A surface that places exposed hydrocarbon beside charged groups poses a double problem for a binder, which must shield the former from water without leaving the latter buried and unpaired. The site examined here, on 4-carboxymuconolactone decarboxylase from Pseudomonadota, was a largely helical surface of this kind. All structures and binding outcomes described below were computed, and none was measured.

The target sequence, possibly one domain of the protein, was: MKSGNELTEYGRTIMEKLEPGLADAVSARLGELDADLPRLITDYAFGAVVGRPGIDLKTREMLTVASLITLGHAQPQLELHMRCAMNVGVTKEELLEIVIQMAIYAGVPACMNAITAYRAALAQSQARQ

The starting design, a 63-residue minibinder, was: MSENRLFTESGADALLEHLEELAEEYGQGEDGIFAILPRKIKSLAKELGMSVADKVDMIFSVI

Here is the predicted structure of the unmutated complex.
Amino acid sequence: MKSGNELTEYGRTIMEKLEPGLADAVSARLGELDADLPRLITDYAFGAVVGRPGIDLKTREMLTVASLITLGHAQPQLELHMRCAMNVGVTKEELLEIVIQMAIYAGVPACMNAITAYRAALAQSQARQ
Amino acid sequence: MSENRLFTESGADALLEHLEELAEEYGQGEDGIFAILPRKIKSLAKELGMSVADKVDMIFSVI
Repeated sequence: MKSGNELTEYGRTIMEKLEPGLADAVSARLGELDADLPRLITDYAFGAVVGRPGIDLKTREMLTVASLITLGHAQPQLELHMRCAMNVGVTKEELLEIVIQMAIYAGVPACMNAITAYRAALAQSQARQ
Repeated sequence: MSENRLFTESGADALLEHLEELAEEYGQGEDGIFAILPRKIKSLAKELGMSVADKVDMIFSVI
């Protein structure tokens, strides 16, 4: 079992795989509120949950994208996680397949919102290359 | 408002409960991060006049 510092380092490692600079951005935004709050994201969300070995990171991001499409009101997070998915090996073709599938399971309006996020995520990923 | 929420009230309660379980799983004492965070989140929410769910939602909105 990882120690407190090891857990933080592990969580930050996962976050950097998902999007370079994500861990620092989270620390800057949440650290202003309280010095410990960033660790809810680094240690808990990524270290203790997303970092679990039972499902690989690519699969986890595909599930996260599908969940955010279904939720329907978290567009910035959906754009972020579409970029994260691509960073860990999900192709843009696979992302589009997820979006199309959600027309059936999340409804056509959620699918249309997801297409908007998909186009934004593609543009953002291209600009960073 | 509640329409744009990532966490329901029950979901936020479950998250705080999960942190307490993880404190035990990771062998953390009362000064460990998973023991501290539930109390800190509740305290900050109270100070700001927010529900715990609203505070958790705000924190998770960054990812």

In the starting model, the binder's first helix lay against target Tyr44, its second crossed target Asp34, Asp36 and Leu40, and its third covered an aliphatic patch around target Leu30 and Ile41. Its N-terminal loop reached target His73. Each trial applied substitutions chosen by a script to the parent, meaning the best design up to that point.

When L6W/L22K/I33E/I63E was introduced in the first trial, the predicted complex was weaker. Binder Ile33 had rested against target Asp36 and Arg39, and the terminal Ile63 against target Ile41 and Phe46. Glutamate may have been repelled by the aspartate in one place and costly to bury in the other. The variant could not be positioned reliably, however, so this reading rested on the parent's contacts.

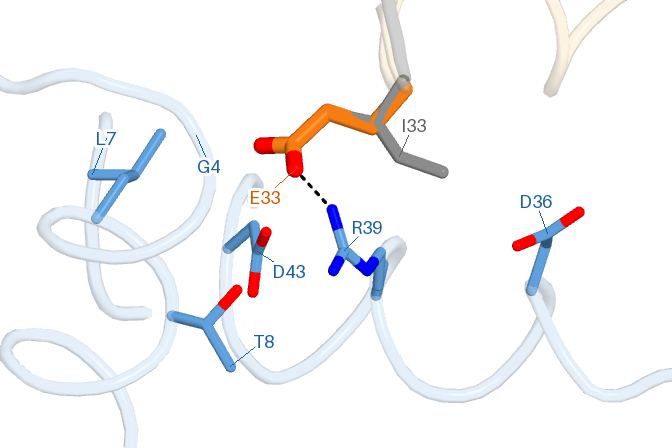
Binder substitution I33E is shown near target Asp36, Arg39 and Asp43, with the old side chain in gray, the new one in orange and target residues in blue. These views use one predicted model apiece and draw its polar contacts as dashes; the discussion ignores those that don't recur across predictions.

The computed verdict on N4D/L6W/E25I/V62N was that binding worsened greatly. Val62, in the binder's third helix, had nestled among target Val26, Arg29 and Leu30, where a polar amide would plausibly lose water with little compensation. No dependable model emerged, and the other substitutions may have contributed.

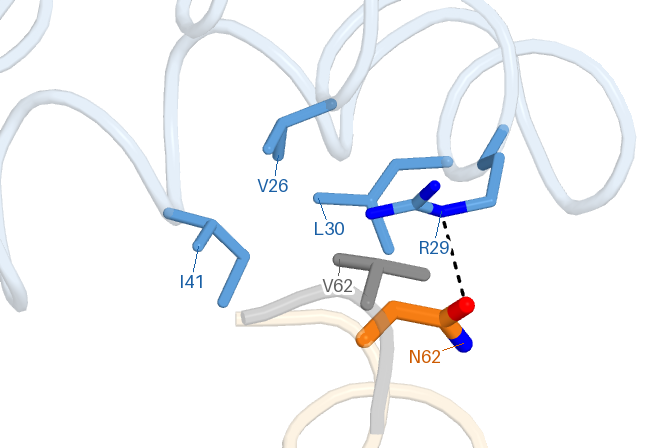
Binder substitution V62N is shown with target Val26, Arg29, Leu30 and Ile41.

It appeared that E3Y/R5Q left predicted affinity lower. Both binder loop residues had lain by target His73, Glu3 grazing it and Arg5 forming a backbone hydrogen bond. Such a bond need not depend on the side chain, and with the variant's placement uncertain, the contacts did not explain the loss.

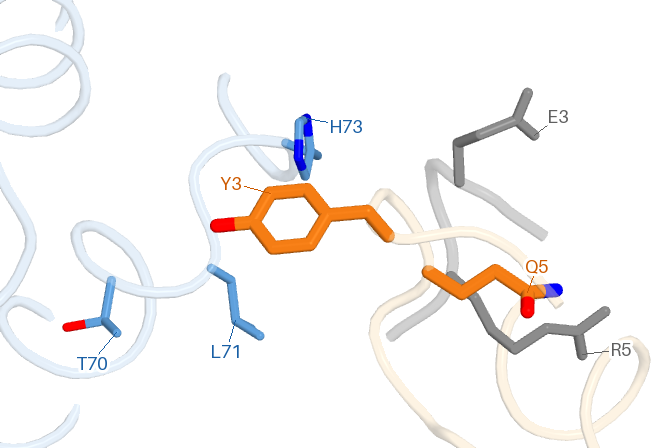
Binder substitutions E3Y/R5Q are shown with target Thr70, Leu71 and His73.

Introduced into the same parent, N4Q/E25W/I33Y was a setback for modelled binding. The original residues had touched target His73, Met1 and the Asp36 and Arg39 pair, respectively. Every replacement was larger, so crowding was a possible cause, although no trustworthy structure was available to confirm it.

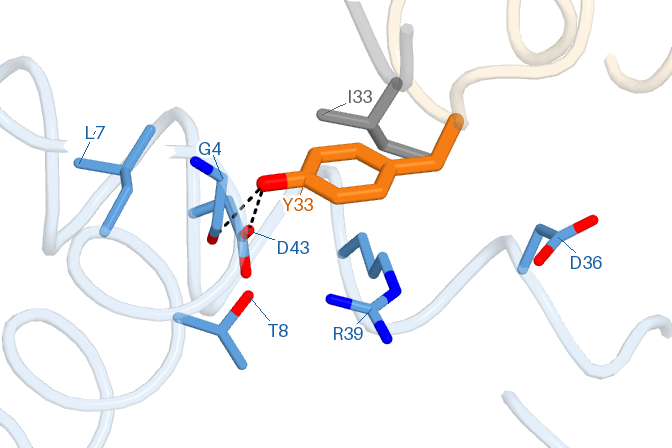
Binder substitution I33Y is shown with target Leu7, Asp36, Arg39 and Asp43.

With F34L/L37Y, the complex was predicted to be much weaker. In the binder's second helix, Phe34 had bridged target Leu7, Asp43 and Tyr44, while binder Leu37 had leaned on target Leu40. The variant found no well-defined position, which suggested that shrinking one side chain and enlarging the other spoiled the fit despite their broadly hydrophobic character.

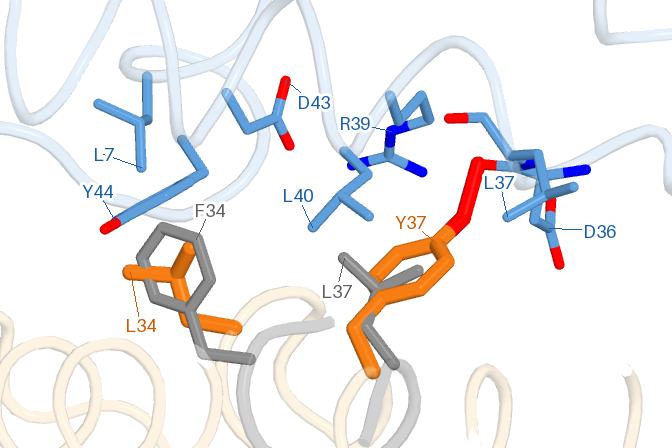
Binder substitutions F34L/L37Y are shown with target Leu7, Leu40, Asp43 and Tyr44.

For F34V/L44I/S61T, the verdict was that predicted binding worsened. The binder again lost its Phe34 ring, along with Leu44, which had met target Asp34 and Leu37, and Ser61, which had a backbone hydrogen bond to target Gln77. All the replacements branch at the beta carbon and may have sat poorly in helices, though their contacts could not be established.

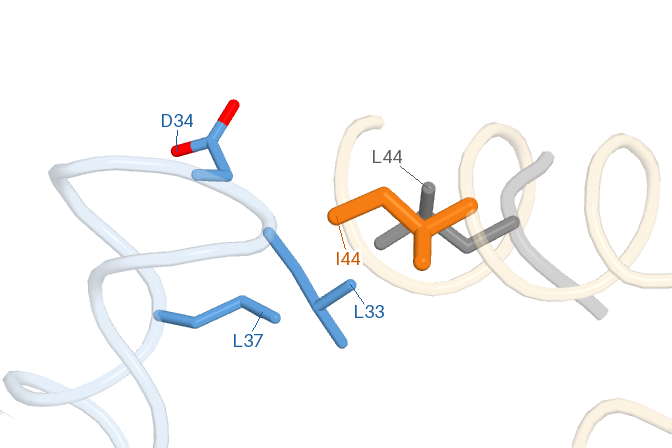
Binder substitution L44I is shown with target Leu33, Asp34 and Leu37.

Y26N/S61N seemed to leave the expected affinity lower. Tyr26, in the binder's first helix, had covered target Met1 and Leu7. A short, polar asparagine would probably cover them less well, but the binding mode was unresolved and the two substitutions could not be separated.

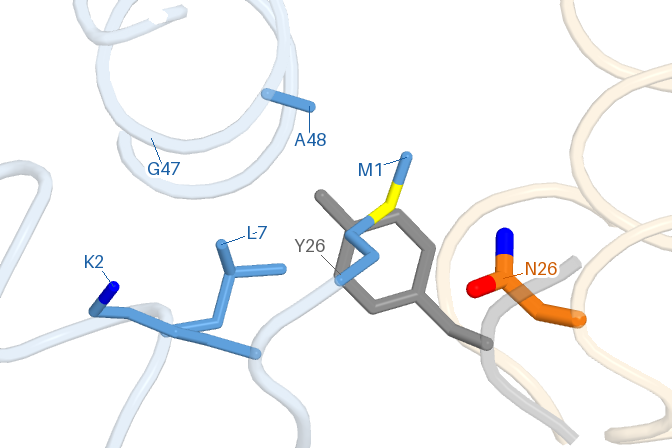
Binder substitution Y26N is shown with target Met1, Lys2 and Leu7.

Placed in the still unchanged starting design, L15F/Y26D set predicted binding back. Binder Leu15 had abutted target Tyr44, where phenylalanine would need more room, and aspartate would bring a charge toward target Met1 and Leu7. Without a reliable complex, this only hinted that binder position 26 preferred a nonpolar surface.

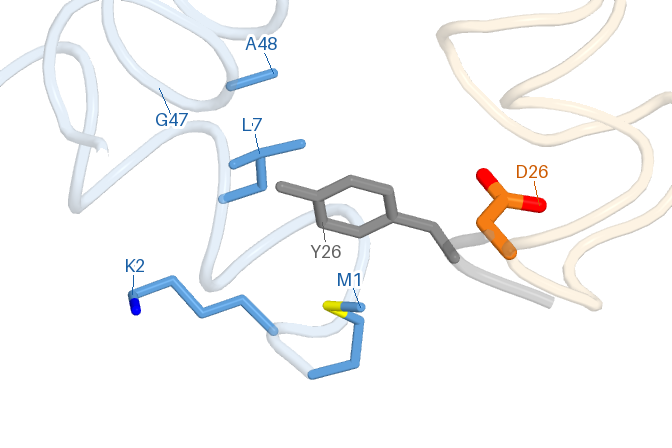
Binder substitution Y26D, with the variant overlaid on the parent's pose, is shown with target Met1, Lys2 and Leu7.

When G32S/L48E/K55F/D57N was introduced, the predicted complex was tighter, and this variant became the parent. Lys55, in the binder's third helix, had only brushed target Leu33, whereas Phe55 packed against it, as did the new Glu48 from the second helix. Binder positions 32 and 57 made no persistent contact before or after. Better cover of the target leucine was a reasonable explanation, but contacts also shifted elsewhere: binder Phe60 gained a backbone hydrogen bond to target Gln77, while binder Leu22 left target Tyr44.

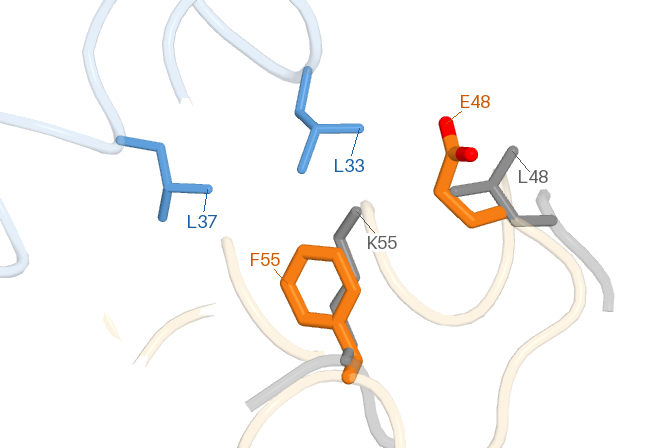
Binder substitutions L48E/K55F are shown with target Leu33 and Leu37.

The computed verdict on H18R/Q28D was that binding improved greatly, and both substitutions were carried forward. Binder Arg18, like the histidine in its parent, scarcely reached target Tyr44. In the loop after the first helix, Asp28 exchanged glancing contacts with target Met1 and Lys2 for one with Gly4. These contacts did not account for so large a gain. The first helix may have settled better, since its Leu19, Leu22 and Tyr26 picked up packing against target Leu40, Tyr44 and Lys2, respectively, although binder Ile33 and Phe34 lost some of theirs.

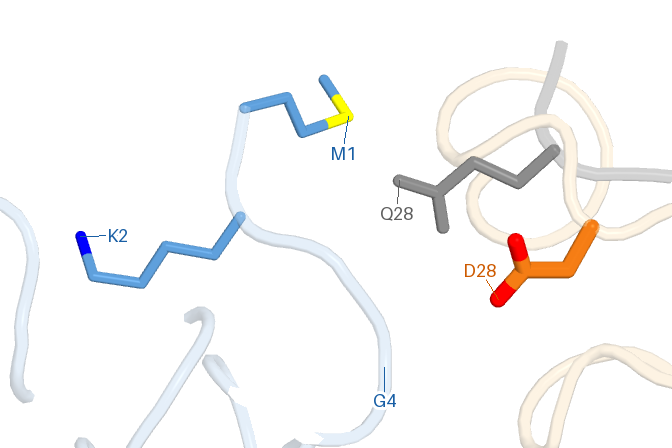
Binder substitution Q28D is shown with target Met1, Lys2 and Gly4.

It appeared that L37N/K40D/I59M/I63L left predicted affinity far lower. Binder Lys40 had formed salt bridges with target Asp34 and Asp36, so aspartate would be expected to turn attraction into repulsion. The other substitutions put a polar group where the binder had met target Leu40 and reshaped the isoleucines that had flanked target Ile41. No credible arrangement was obtained, and any of these changes could have mattered.

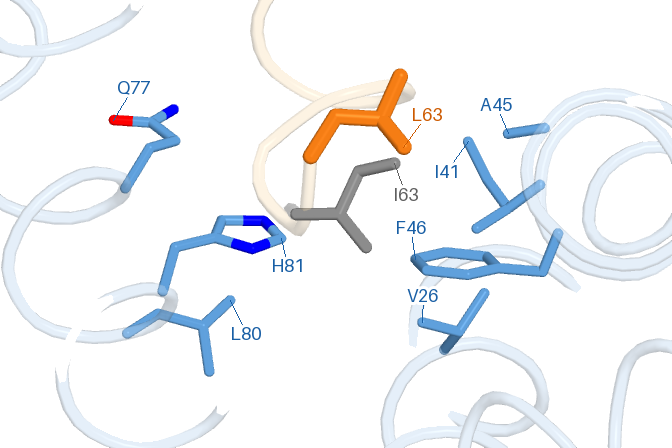
Binder substitution I63L is shown with target Ile41, Phe46 and His81.

Introduced into the same parent, N4R/I33V/F55L was a setback for computed binding. Binder Arg4 kept the backbone hydrogen bond to target His73 but not the packing against Leu71. Val33 touched target Leu40 and Asp43, where isoleucine had reached Asp36, Arg39 and Asp43. Binder Phe55 had by now been resting on target Leu37, whereas Leu55 found no lasting partner. The first-helix contacts gained in the tenth trial also disappeared, and new ones elsewhere apparently did not compensate.

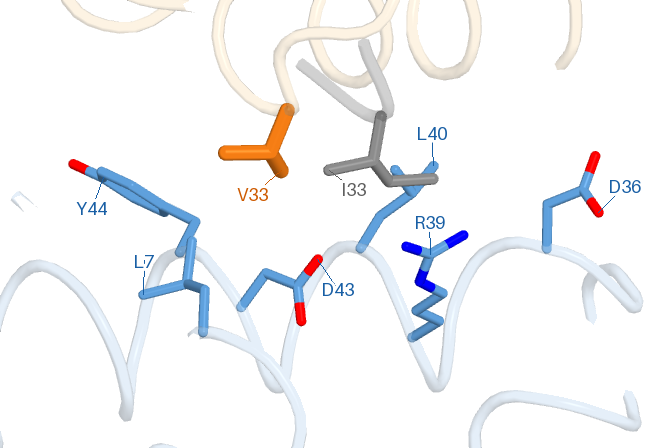
Binder substitution I33V is shown with target Asp36, Arg39, Leu40 and Asp43.

When L6F/Y26I/R39K was introduced, the modelled complex was tighter, and the variant replaced the parent. In the binder's N-terminal loop, Leu6 had merely skimmed target Leu71, but Phe6 lay against Leu71, Ala74 and Gln77. Binder Ile26 kept hydrocarbon on target Met1, trading Lys2 and Leu7 for Ser3, while binder position 39 stayed out of steady contact. The added ring was a likely, though not isolated, source of the gain. Tryptophan at that position had appeared only in weaker predicted complexes, perhaps owing to its bulk or to the accompanying substitutions.

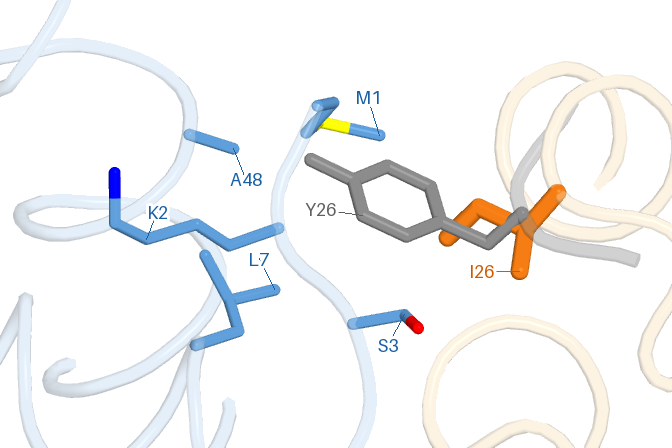
Binder substitution Y26I is shown with target Met1, Lys2, Ser3 and Leu7.

For R5L/F6A/L37V/S61N, the verdict was that predicted binding worsened. Binder Ala6 retained only faint contact with target Leu71 and His73, and binder Val37 reached target Leu40 but no longer target Asp36 or Leu37. Binder position 5 remained marginal, and Asn61 preserved the backbone hydrogen bond to target Gln77. The two shortened side chains were therefore the likeliest causes.

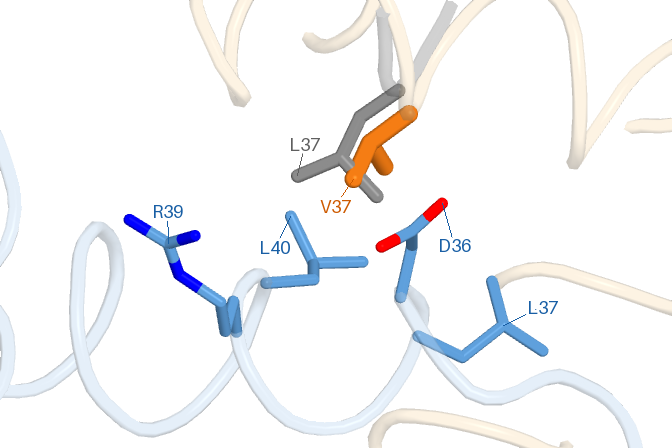
Binder substitution L37V is shown with target Asp36, Leu37 and Leu40.

F6L/D28Q/F34L/I59K seemed to leave the expected affinity much lower. It reversed two retained substitutions, removed the binder's Phe34 ring and put lysine where binder Ile59 had pressed against target Leu40 and Ile41. Burying a charge there would probably be expensive, although no convincing complex was produced to show it.

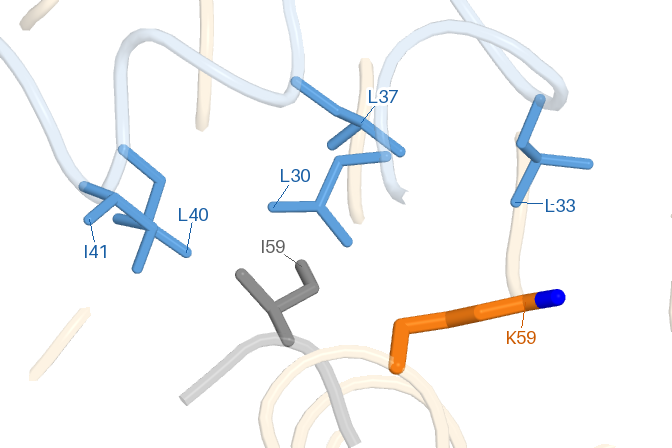
Binder substitution I59K is shown with target Leu30, Leu37, Leu40 and Ile41.

Placed in this parent, F34Y/F60E was a severe setback for predicted binding. Binder Phe60 had also covered target Leu40 and Ile41, whose side chains offer a carboxylate no partner. Tyrosine meanwhile added a hydroxyl to the ring lying among target Leu7, Asp43 and Tyr44. The charge seemed the greater disturbance, but the variant's orientation was too uncertain to tell.

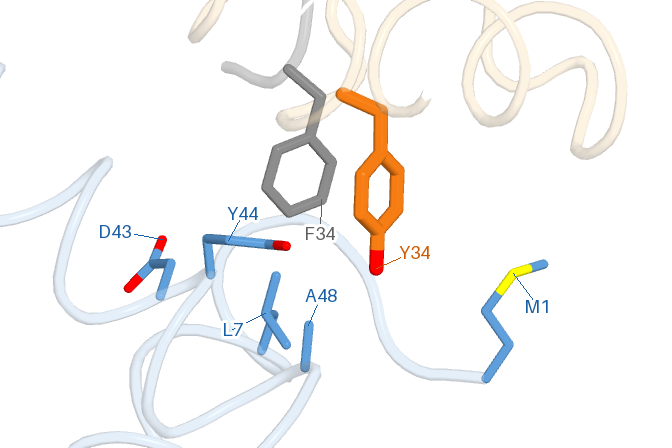
Binder substitution F34Y is shown with target Leu7, Asp43 and Tyr44.

When L22K/I33T was introduced, the predicted complex was far weaker. Binder Leu22 had packed against target Met1 and Tyr44, whereas lysine held no stable contact. Thr33 only grazed target Arg39 and Asp43, giving up the isoleucine's packing against Asp36 and Arg39. Lost nonpolar contact on both helices plausibly explained the decline.

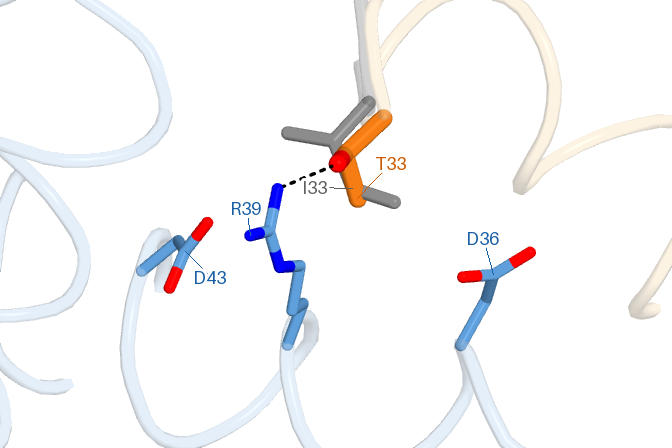
Binder substitution I33T is shown with target Asp36, Arg39 and Asp43.

The best design overall came from the thirteenth trial. It carried L6F/H18R/Y26I/Q28D/G32S/R39K/L48E/K55F/D57N, had a confidently modelled interface and was predicted to bind far better than the starting design.

Its sequence was: MSENRFFTESGADALLERLEELAEEIGDGEDSIFAILPKKIKSLAKEEGMSVADFVNMIFSVI

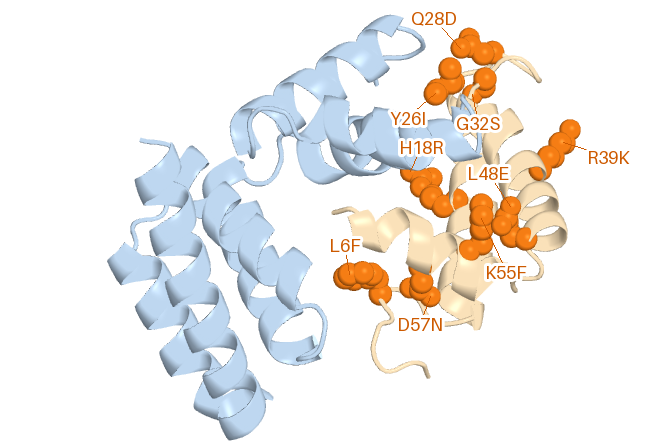
The whole final complex is shown with the target in pale blue, the binder in pale orange and the side chains that differ from the start as orange spheres.

Taken together, the predictions favored a closely fitted hydrophobic face with complementary charge beside it, although every substitution was tested in company and individual preferences remained inferences. Binder Ile59, Phe60, Val62 and Ile63 carried the contact with the patch formed by target Val26, Leu30, Leu40, Ile41 and Phe46. Binder Leu15, Leu19, Leu22 and Phe34 surrounded target Tyr44. Along the second helix, the models favored isoleucine at position 33, leucine at 37 and 44, and lysine at 40, opposite target Asp34 and Asp36. Around this core they favored phenylalanine at binder positions 6 and 55, a side chain with ample nonpolar surface at 26, and the Arg18 and Asp28 pair, whose benefit appeared indirect. They disfavored charged or small polar residues on the hydrophobic face, an acid facing the target's aspartates, and either trimming or enlarging the side chains at binder positions 33, 34 and 37.